# Reshaping a nanobody against TRIM40

The target is the E3 ubiquitin ligase TRIM40 from the nasuta subgroup, possibly just one domain of it. The site spans its N-terminal stretch, the Pro9–Cys13 loop, a strand carrying His25 and Thr26, a helix carrying Asp34 and Tyr35, and the loop around Pro45 and Met46.

Target sequence: MNADSDVCPICLCPKRRIVSIRCKHTFCKNCLKDYYAISDVKTCPMCRAPFEYYIRESFGSIRIVFLN

Starting nanobody: QVKLEESGGGLVQAGRSLRLSCAASEHLSSLIAMGWFRQAPGKERESVAVISNLLGTISYADSVKGRFTISRDNAKKTLYLQMNSLKPEDTAVYYCAASKPSYFNLPSWGQGTQVTVSS

Predicted structure:
């Protein structure tokens, strides 16, 4: 079962410019970037898995963006 | 899953004020974000005001800025929405919502409280 909703858990709004991290949780791009900038621990807010990049999928392509 | 219960809705004349309350089953500090949403008949549910614990921010819909204020009382585990200068356009069912850390990203929602603003 896919438990990941259309709502970003950081802002509670529909996800905009959706990105994923290694644990497969998804967020708005800007919410994730803002969180990463202020977080000391650099772990997923949902499951605490560490991450240092996000994945952005657009039509027919995958982009990996490092946050450090 | 956090349980959320809204109260404080009702019928009010335009220009008047109303305060909504949302009682939560756990400490508000354990949540990632919490906020108020509304849905008018025939419209999509829209964000009204959100506190993000994770980002340390508060955001408002443009249509309510300067009129509505989100706040909370951590000791009472209660989120509030102070609605001033109410307009007929504010008529909607108002929902409290929250997200918390969990493997499954399933936001919690209250059952809603009706706010009706008469001209």
């Amino acid at each position: 079962m896919n438990a990941d909703s259309d709502v970003c858990p950081i802002c509670l709004c529909p996800k905009r410019r959706i990105v994923s991290i290694r644990c497969k949780h998804t967020f708005c791009k800007n919410c994730l970037k803002d969180y990463y900038a202020i977080s000391d621990v650099k772990t997923c807010p949902m499951c605490r898995a560490p991450f240092e990049y996000y994945i952005r999928e657009s039509f027919g392509s995958i982009r990996i963006v490092f946050l450090n | 899953q956090v349980k959320l219960e809204e109260s404080g809705g009702g019928l009010v004349q335009a220009g008047r004020s109303l305060r909504l309350s949302c009682a939560a089953s756990e400490h508000l500090s354990s949540l990632i974000a919490m906020g108020w949403f509304r849905q008018a008949p025939g419209k999509e549910r829209e964000s009204v005001a959100v506190i993000s614990n994770l980002l340390g921010t508060i955001s408002y819909a443009d249509s309510v800025k300067g009129r509505f204020t989100i706040s909370r009382d951590n000791a009472k585990k209660t989120l509030y929405l102070q609605m001033n200068s109410l307009k007929p356009e504010d008529t909607a069912v108002y929902y409290c919502a929250a997200s918390k850390p969990s493997y499954f990203n399933l936001p919690s929602w209250g059952q809603g409280t009706q706010v009706t603003v008469s001209s």

Every structure and binding effect here is a computed estimate, not a measurement. Numbering is sequential along each chain rather than by an antibody scheme. Each trial modifies the current lead, initially the starting nanobody, and only improvements carry forward. Replacements are always in the binder.

## Trial 1: Leu55 to Phe, Ser99 to Leu, Ser102 to Tyr

Problem: What do larger side chains in the CDR2 and CDR3 loops do?

Solution: Predicted affinity falls sharply. Originally, Leu55 lies against target Ile10, Asp34 and Tyr35, while Ser99 and Ser102 hydrogen-bond to the backbones of target Pro9 and Met46. The variant cannot be placed reliably, and no single replacement can be blamed.

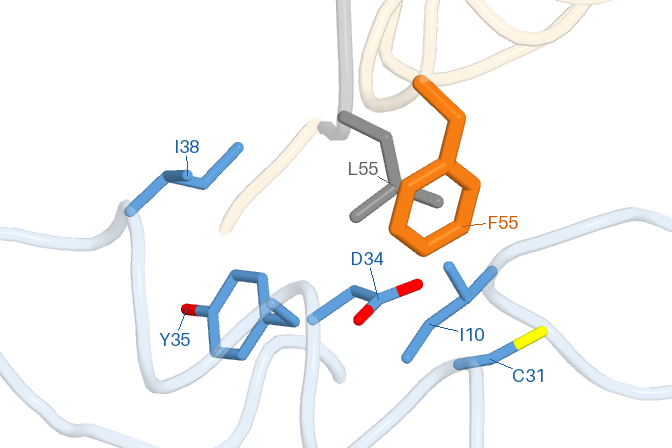
Leu55 to Phe near Ile10, Asp34 and Tyr35, with the old side chain gray, the new orange and target residues blue. These views use one predicted model apiece and draw its polar contacts as dashes; a bond that most other predictions lack is treated as absent in the text.

## Trial 2: Gly35 to Trp

Problem: How does a large ring in CDR1 fare?

Solution: The predicted loss is large. Gly35 only grazes target Leu12, and the variant has no dependable binding geometry. Tryptophan probably needs more room than exists here.

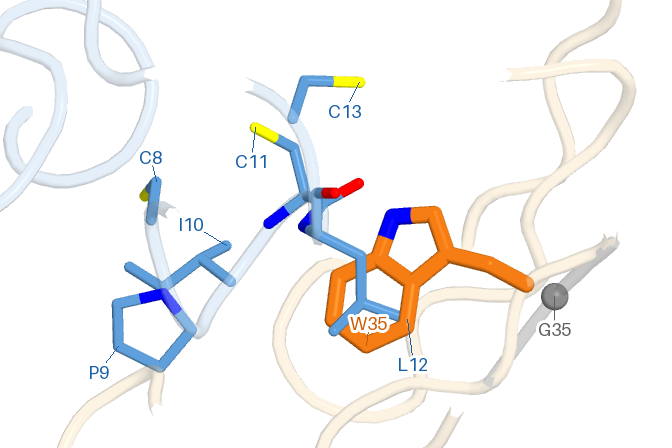
Gly35 to Trp, overlaid on the earlier pose near Cys11 and Leu12.

## Trial 3: Ser52 to Val

Problem: What happens when this CDR2 serine turns nonpolar?

Solution: Predicted affinity falls. Ser52 hydrogen-bonds to the backbone of target Ile10. Valine touches that residue but has no hydroxyl, so it likely leaves a polar backbone group unpartnered.

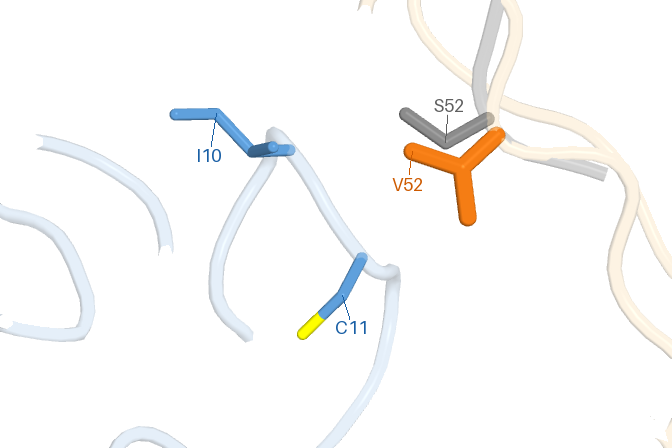
Ser52 to Val beside Ile10 and Cys11.

## Trial 4: Ser102 to Gly

Problem: What does removing this CDR3 side chain do?

Solution: A predicted gain makes this the current lead. The bond to target Met46 joins two backbones, so glycine keeps it, although binder Asn105 stops resting against Met46. The contacts do not explain the gain; glycine may ease the loop's turn.

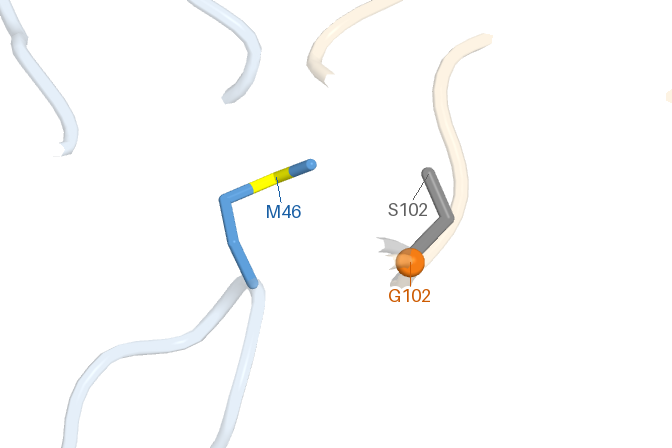
Ser102 to Gly beside Met46.

## Trial 5: Leu54 to Val

Problem: How does a shorter hydrophobic residue in CDR2 fare?

Solution: Predicted affinity rises, and Val54 is kept. Leucine meets target Ile10, Tyr35 and Pro45, whereas valine reaches only the first two. A compact side chain may sit more comfortably between them.

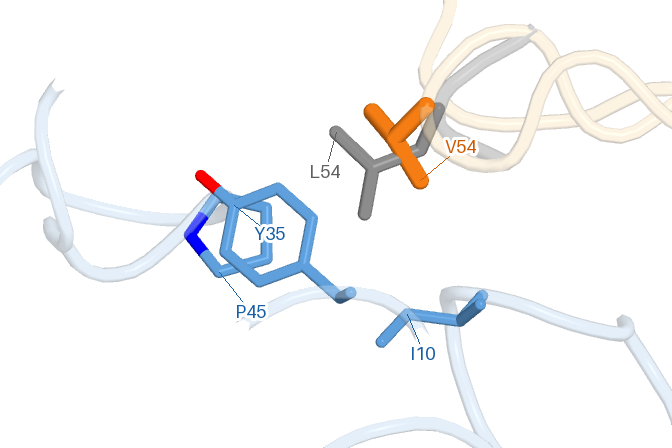
Leu54 to Val among Ile10, Tyr35 and Pro45.

## Trial 6: Ala33 to Glu

Problem: What does a negative charge in CDR1 do?

Solution: It brings a large predicted loss. Ala33 rests against target Leu12, and the variant's placement is uncertain. A longer, charged side chain probably suits this greasy spot poorly.

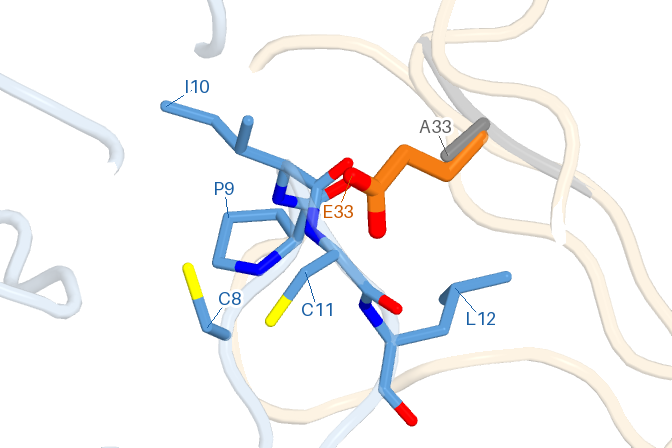
Ala33 to Glu, overlaid on the earlier pose near Pro9 and Leu12.

## Trial 7: Val54 to Tyr

Problem: How does an aromatic residue compare here?

Solution: Predicted affinity falls steeply. Tyrosine keeps target Tyr35 and reaches Pro45, but gives up Ile10. Together with trial 5, this suggests that fitting against Ile10 matters more than reaching Pro45.

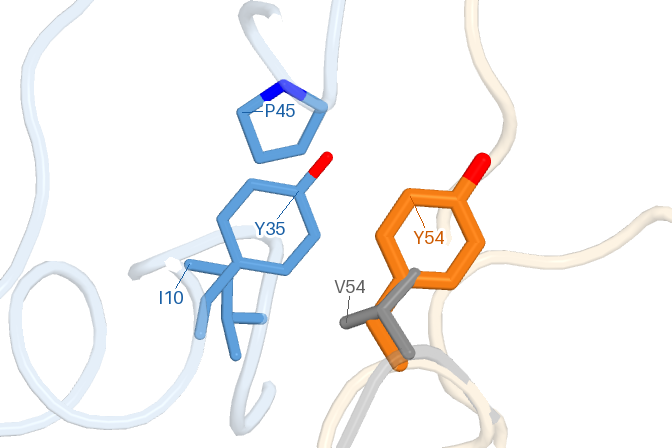
Val54 to Tyr among Ile10, Tyr35 and Pro45.

## Trial 8: Met34 to Phe, Ser52 to Phe, Leu106 to Lys

Problem: What follows from changing all three CDRs?

Solution: The result is a large predicted loss, with no trustworthy pose. Met34 and Leu106 only brush target Leu12 and Ser5, respectively. Phe52 cannot supply serine's hydrogen bond to target Ile10, making it a plausible but unproven cause.

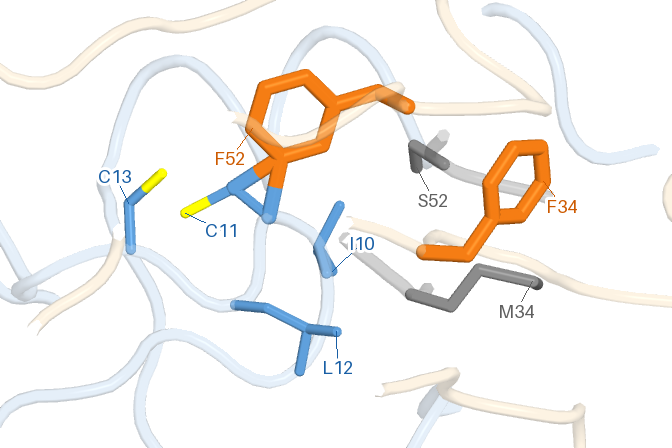
Ser52 to Phe and Met34 to Phe near Ile10, Cys11 and Leu12.

## Trial 9: Lys100 to Glu, Asn105 to Glu, Leu106 to Glu, Pro107 to Leu

Problem: How does a more acidic CDR3 fare?

Solution: Predicted affinity rises, and all four enter the current lead. Asn105 by now only skims target Met46. Glu105 instead forms a salt bridge with target Lys15, lies against His25 and hydrogen-bonds to Thr26's side chain and backbone.

Pro107 contacts target Val7; Leu107 adds Asp4 and Leu12, and its backbone hydrogen-bonds to Asp4, plausibly through the amide hydrogen that proline lacks. Positions 100 and 106 stay peripheral, and binder Ile32 loses contact with target Pro9. Glu105 and Leu107 look influential, but neither is tested alone.

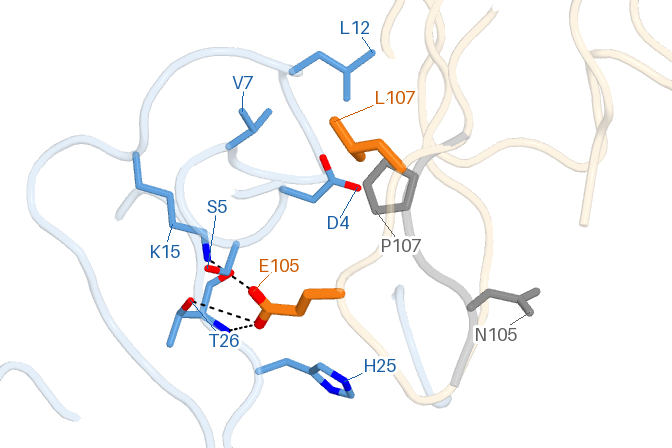
Asn105 to Glu and Pro107 to Leu near Asp4, Val7, Lys15 and Thr26, with the old binder overlaid on the new pose.

## Trial 10: Leu55 to Phe

Problem: What does this CDR2 replacement do alone?

Solution: Predicted affinity falls sharply. Phenylalanine keeps target Ile10 and Asp34 but trades Tyr35 for Cys31. In CDR3, Tyr103 loses its backbone bond to target His25, and Glu105 its links to Lys15 and the Thr26 backbone. The ring may shift the whole binder.

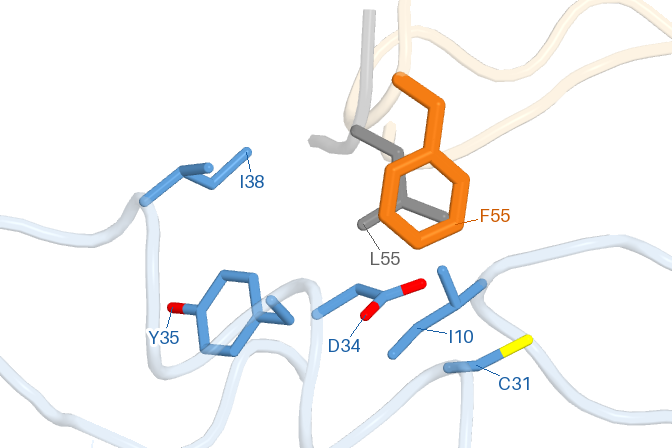
Leu55 to Phe near Ile10, Cys31, Asp34 and Tyr35.

## Trial 11: Leu55 to Arg

Problem: How does a positive charge fare here?

Solution: The predicted loss is large. Arginine forms a salt bridge with target Asp34 and touches Cys31, but abandons Ile10 and Tyr35. Other contacts rearrange, and the binder's backbone bonds from Gly102 and Tyr103 disappear. The charge pair apparently cannot replace leucine's hydrophobic fit.

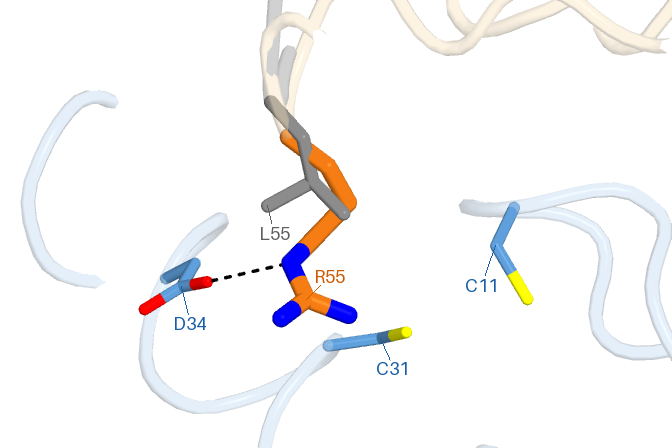
Leu55 to Arg near Cys31 and Asp34, with the old binder overlaid on the new pose.

## Trial 12: Val54 to Leu, Tyr103 to Asp, Glu105 to Asn, Glu106 to Thr

Problem: What happens when two reversions accompany two new residues?

Solution: Predicted affinity falls a long way. Leu54 regains target Pro45 and Thr106 meets Asp4, but Asp103 lacks the backbone bond to His25. Shorter, neutral Asn105 loses the links to target Lys15, His25 and Thr26. That probably hurts, though the effects cannot be separated.

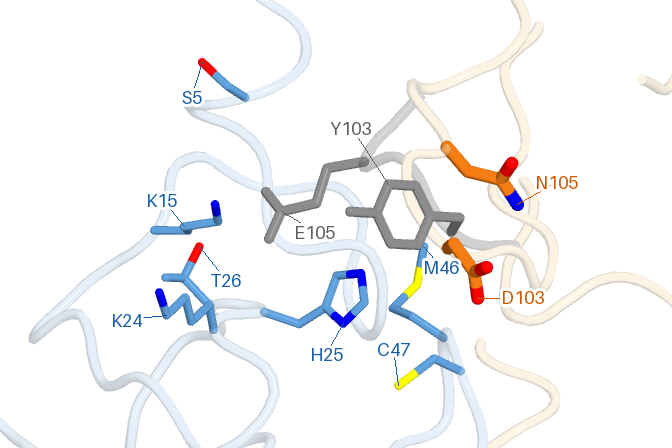
Glu105 to Asn and Tyr103 to Asp near Lys15, His25 and Thr26.

## Trial 13: Ile32 to Val, Met34 to Ile, Phe104 to Gly

Problem: How do more compact residues in CDR1 and CDR3 fare?

Solution: A predicted gain carries all three into the current lead. Val32 keeps isoleucine's contacts with target Pro45 and Met46, positions 34 and 104 stay marginal, and binder Tyr103 loses its bond to target His25. These contacts leave the gain unexplained.

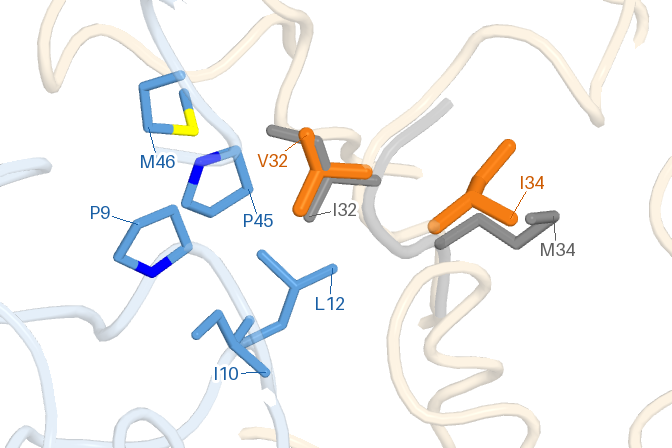
Ile32 to Val and Met34 to Ile near Leu12, Pro45 and Met46.

## Trial 14: Gly35 to Ser

Problem: What does a small side chain do here?

Solution: Predicted affinity is essentially unchanged, so Gly35 stays. Serine makes fuller contact with target Leu12 than glycine does. There seems to be room for serine, though not for tryptophan.

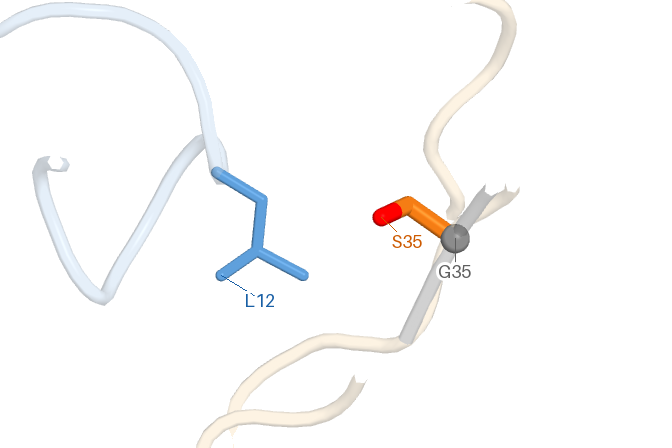
Gly35 to Ser beside Leu12.

## Trial 15: Val32 to Leu, Ile34 to Tyr, Ser99 to Glu, Leu107 to Arg

Problem: What do added bulk and charge in CDR1 and CDR3 do?

Solution: They give a large predicted loss, and the complex cannot be modelled reliably. Ser99 normally meets target Pro9, and Leu107 meets Val7 and Leu12. Charges may be unwelcome against these nonpolar residues, but the CDR1 replacements could also contribute.

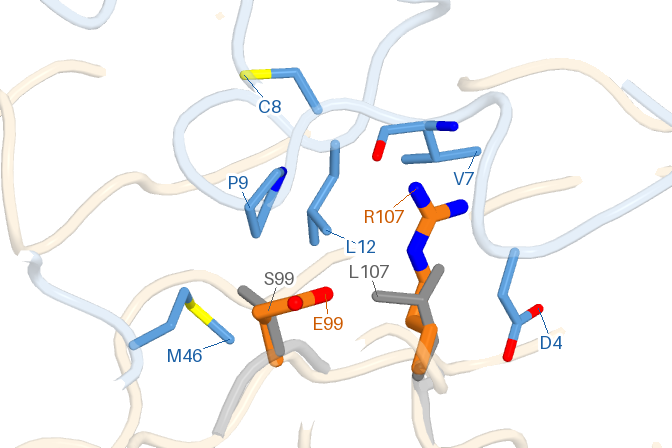
Leu107 to Arg and Ser99 to Glu, overlaid on the earlier pose near Val7, Pro9 and Leu12.

## Trial 16: Val32 to Pro

Problem: How does proline fare in CDR1?

Solution: Predicted affinity falls. Valine sits against target Pro45 and Met46, while proline only grazes them and Pro9. Its ring, tied back to the backbone, probably covers this hydrophobic patch less well.

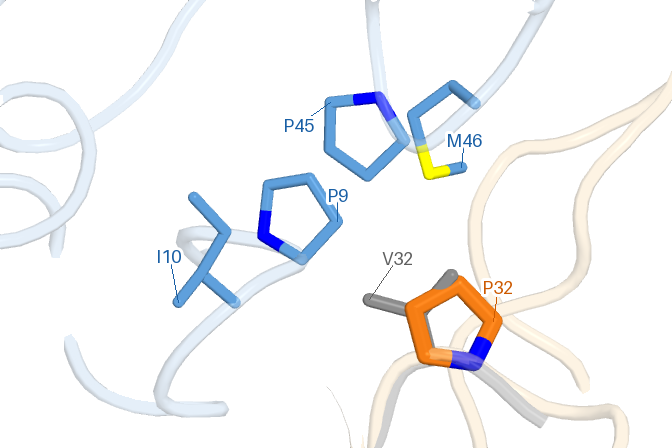
Val32 to Pro near Pro9, Pro45 and Met46.

## Trial 17: Ala33 to Arg, Val50 to Ile, Ser99 to Asn, Leu107 to Ile

Problem: What happens when arginine joins three milder replacements?

Solution: The predicted loss is large, and no credible pose emerges. In the current lead, Ala33, Val50 and Leu107 surround target Leu12, and Ser99 bonds to Pro9's backbone. Arg33 is a suspect, given trial 6, but is not isolated.

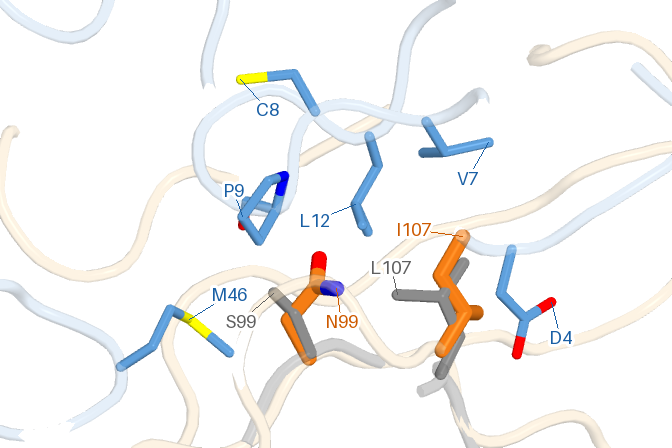
Leu107 to Ile and Ser99 to Asn, overlaid on the earlier pose near Val7, Pro9 and Leu12.

## Trial 18: Pro101 to Ser

Problem: What does a hydroxyl at this CDR3 position do?

Solution: Predicted affinity holds about level, and Pro101 remains. Proline skims target Pro45 and Met46; serine hydrogen-bonds to both backbones and rests against Met46. Lost loop rigidity may offset the new bonds.

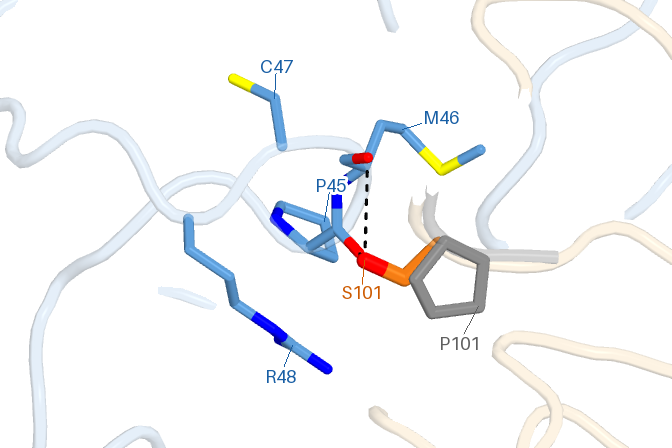
Pro101 to Ser beside Pro45 and Met46.

## Trial 19: Ile34 to Leu

Problem: Does side-chain branching matter at this CDR1 position?

Solution: There is no clear predicted change, so Ile34 stays. Both isomers only brush target Leu12, which probably leaves the interface indifferent to the swap.

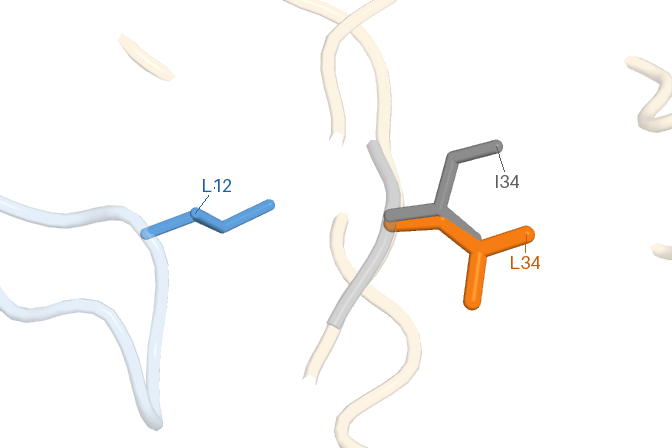
Ile34 to Leu beside Leu12.

## What this target wants from a binder

The best design combines trials 4, 5, 9 and 13. Its modelled interface is confident, and its predicted affinity is far above the starting nanobody's.

Final sequence: QVKLEESGGGLVQAGRSLRLSCAASEHLSSLVAIGWFRQAPGKERESVAVISNVLGTISYADSVKGRFTISRDNAKKTLYLQMNSLKPEDTAVYYCAASEPGYGEELSWGQGTQVTVSS

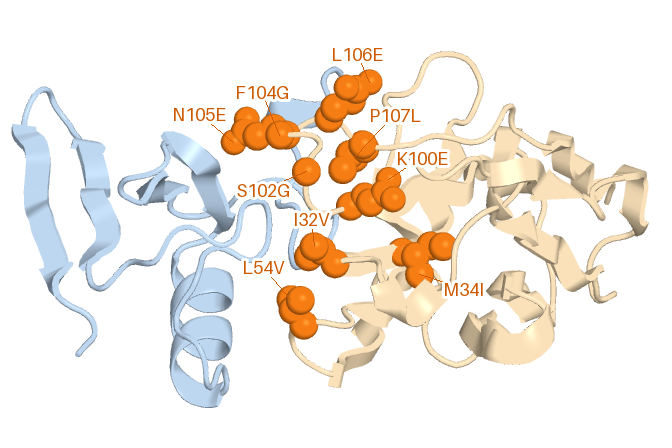
The final complex, with the target pale blue, the binder pale orange and side chains that differ from the start as orange spheres.

The predictions favor modestly sized hydrophobic residues over the target's nonpolar patches: Ala33, Val50 and Leu107 around target Leu12, Val54 and Leu55 against Ile10 and Tyr35, and Val32 against Pro45 and Met46.

They also favor precise polar partners. Binder Ser52, Ser99 and Gly102 bond to the backbones of target Ile10, Pro9 and Met46, and acidic Glu105 reaches Lys15 and Thr26. The framework helps too, with Phe37 and Ser47 at target Leu12, Glu44 and Arg45 at Met1, and Trp109 at Asp4. Support for positions 50, 99, 105 and 107 comes only from contacts and combined replacements.

The predictions argue against charge at binder position 33, large rings at 35, 54 or 55, arginine at 55, proline at 32 and removing the hydroxyl at 52. Extra contacts alone do not guarantee a predicted gain.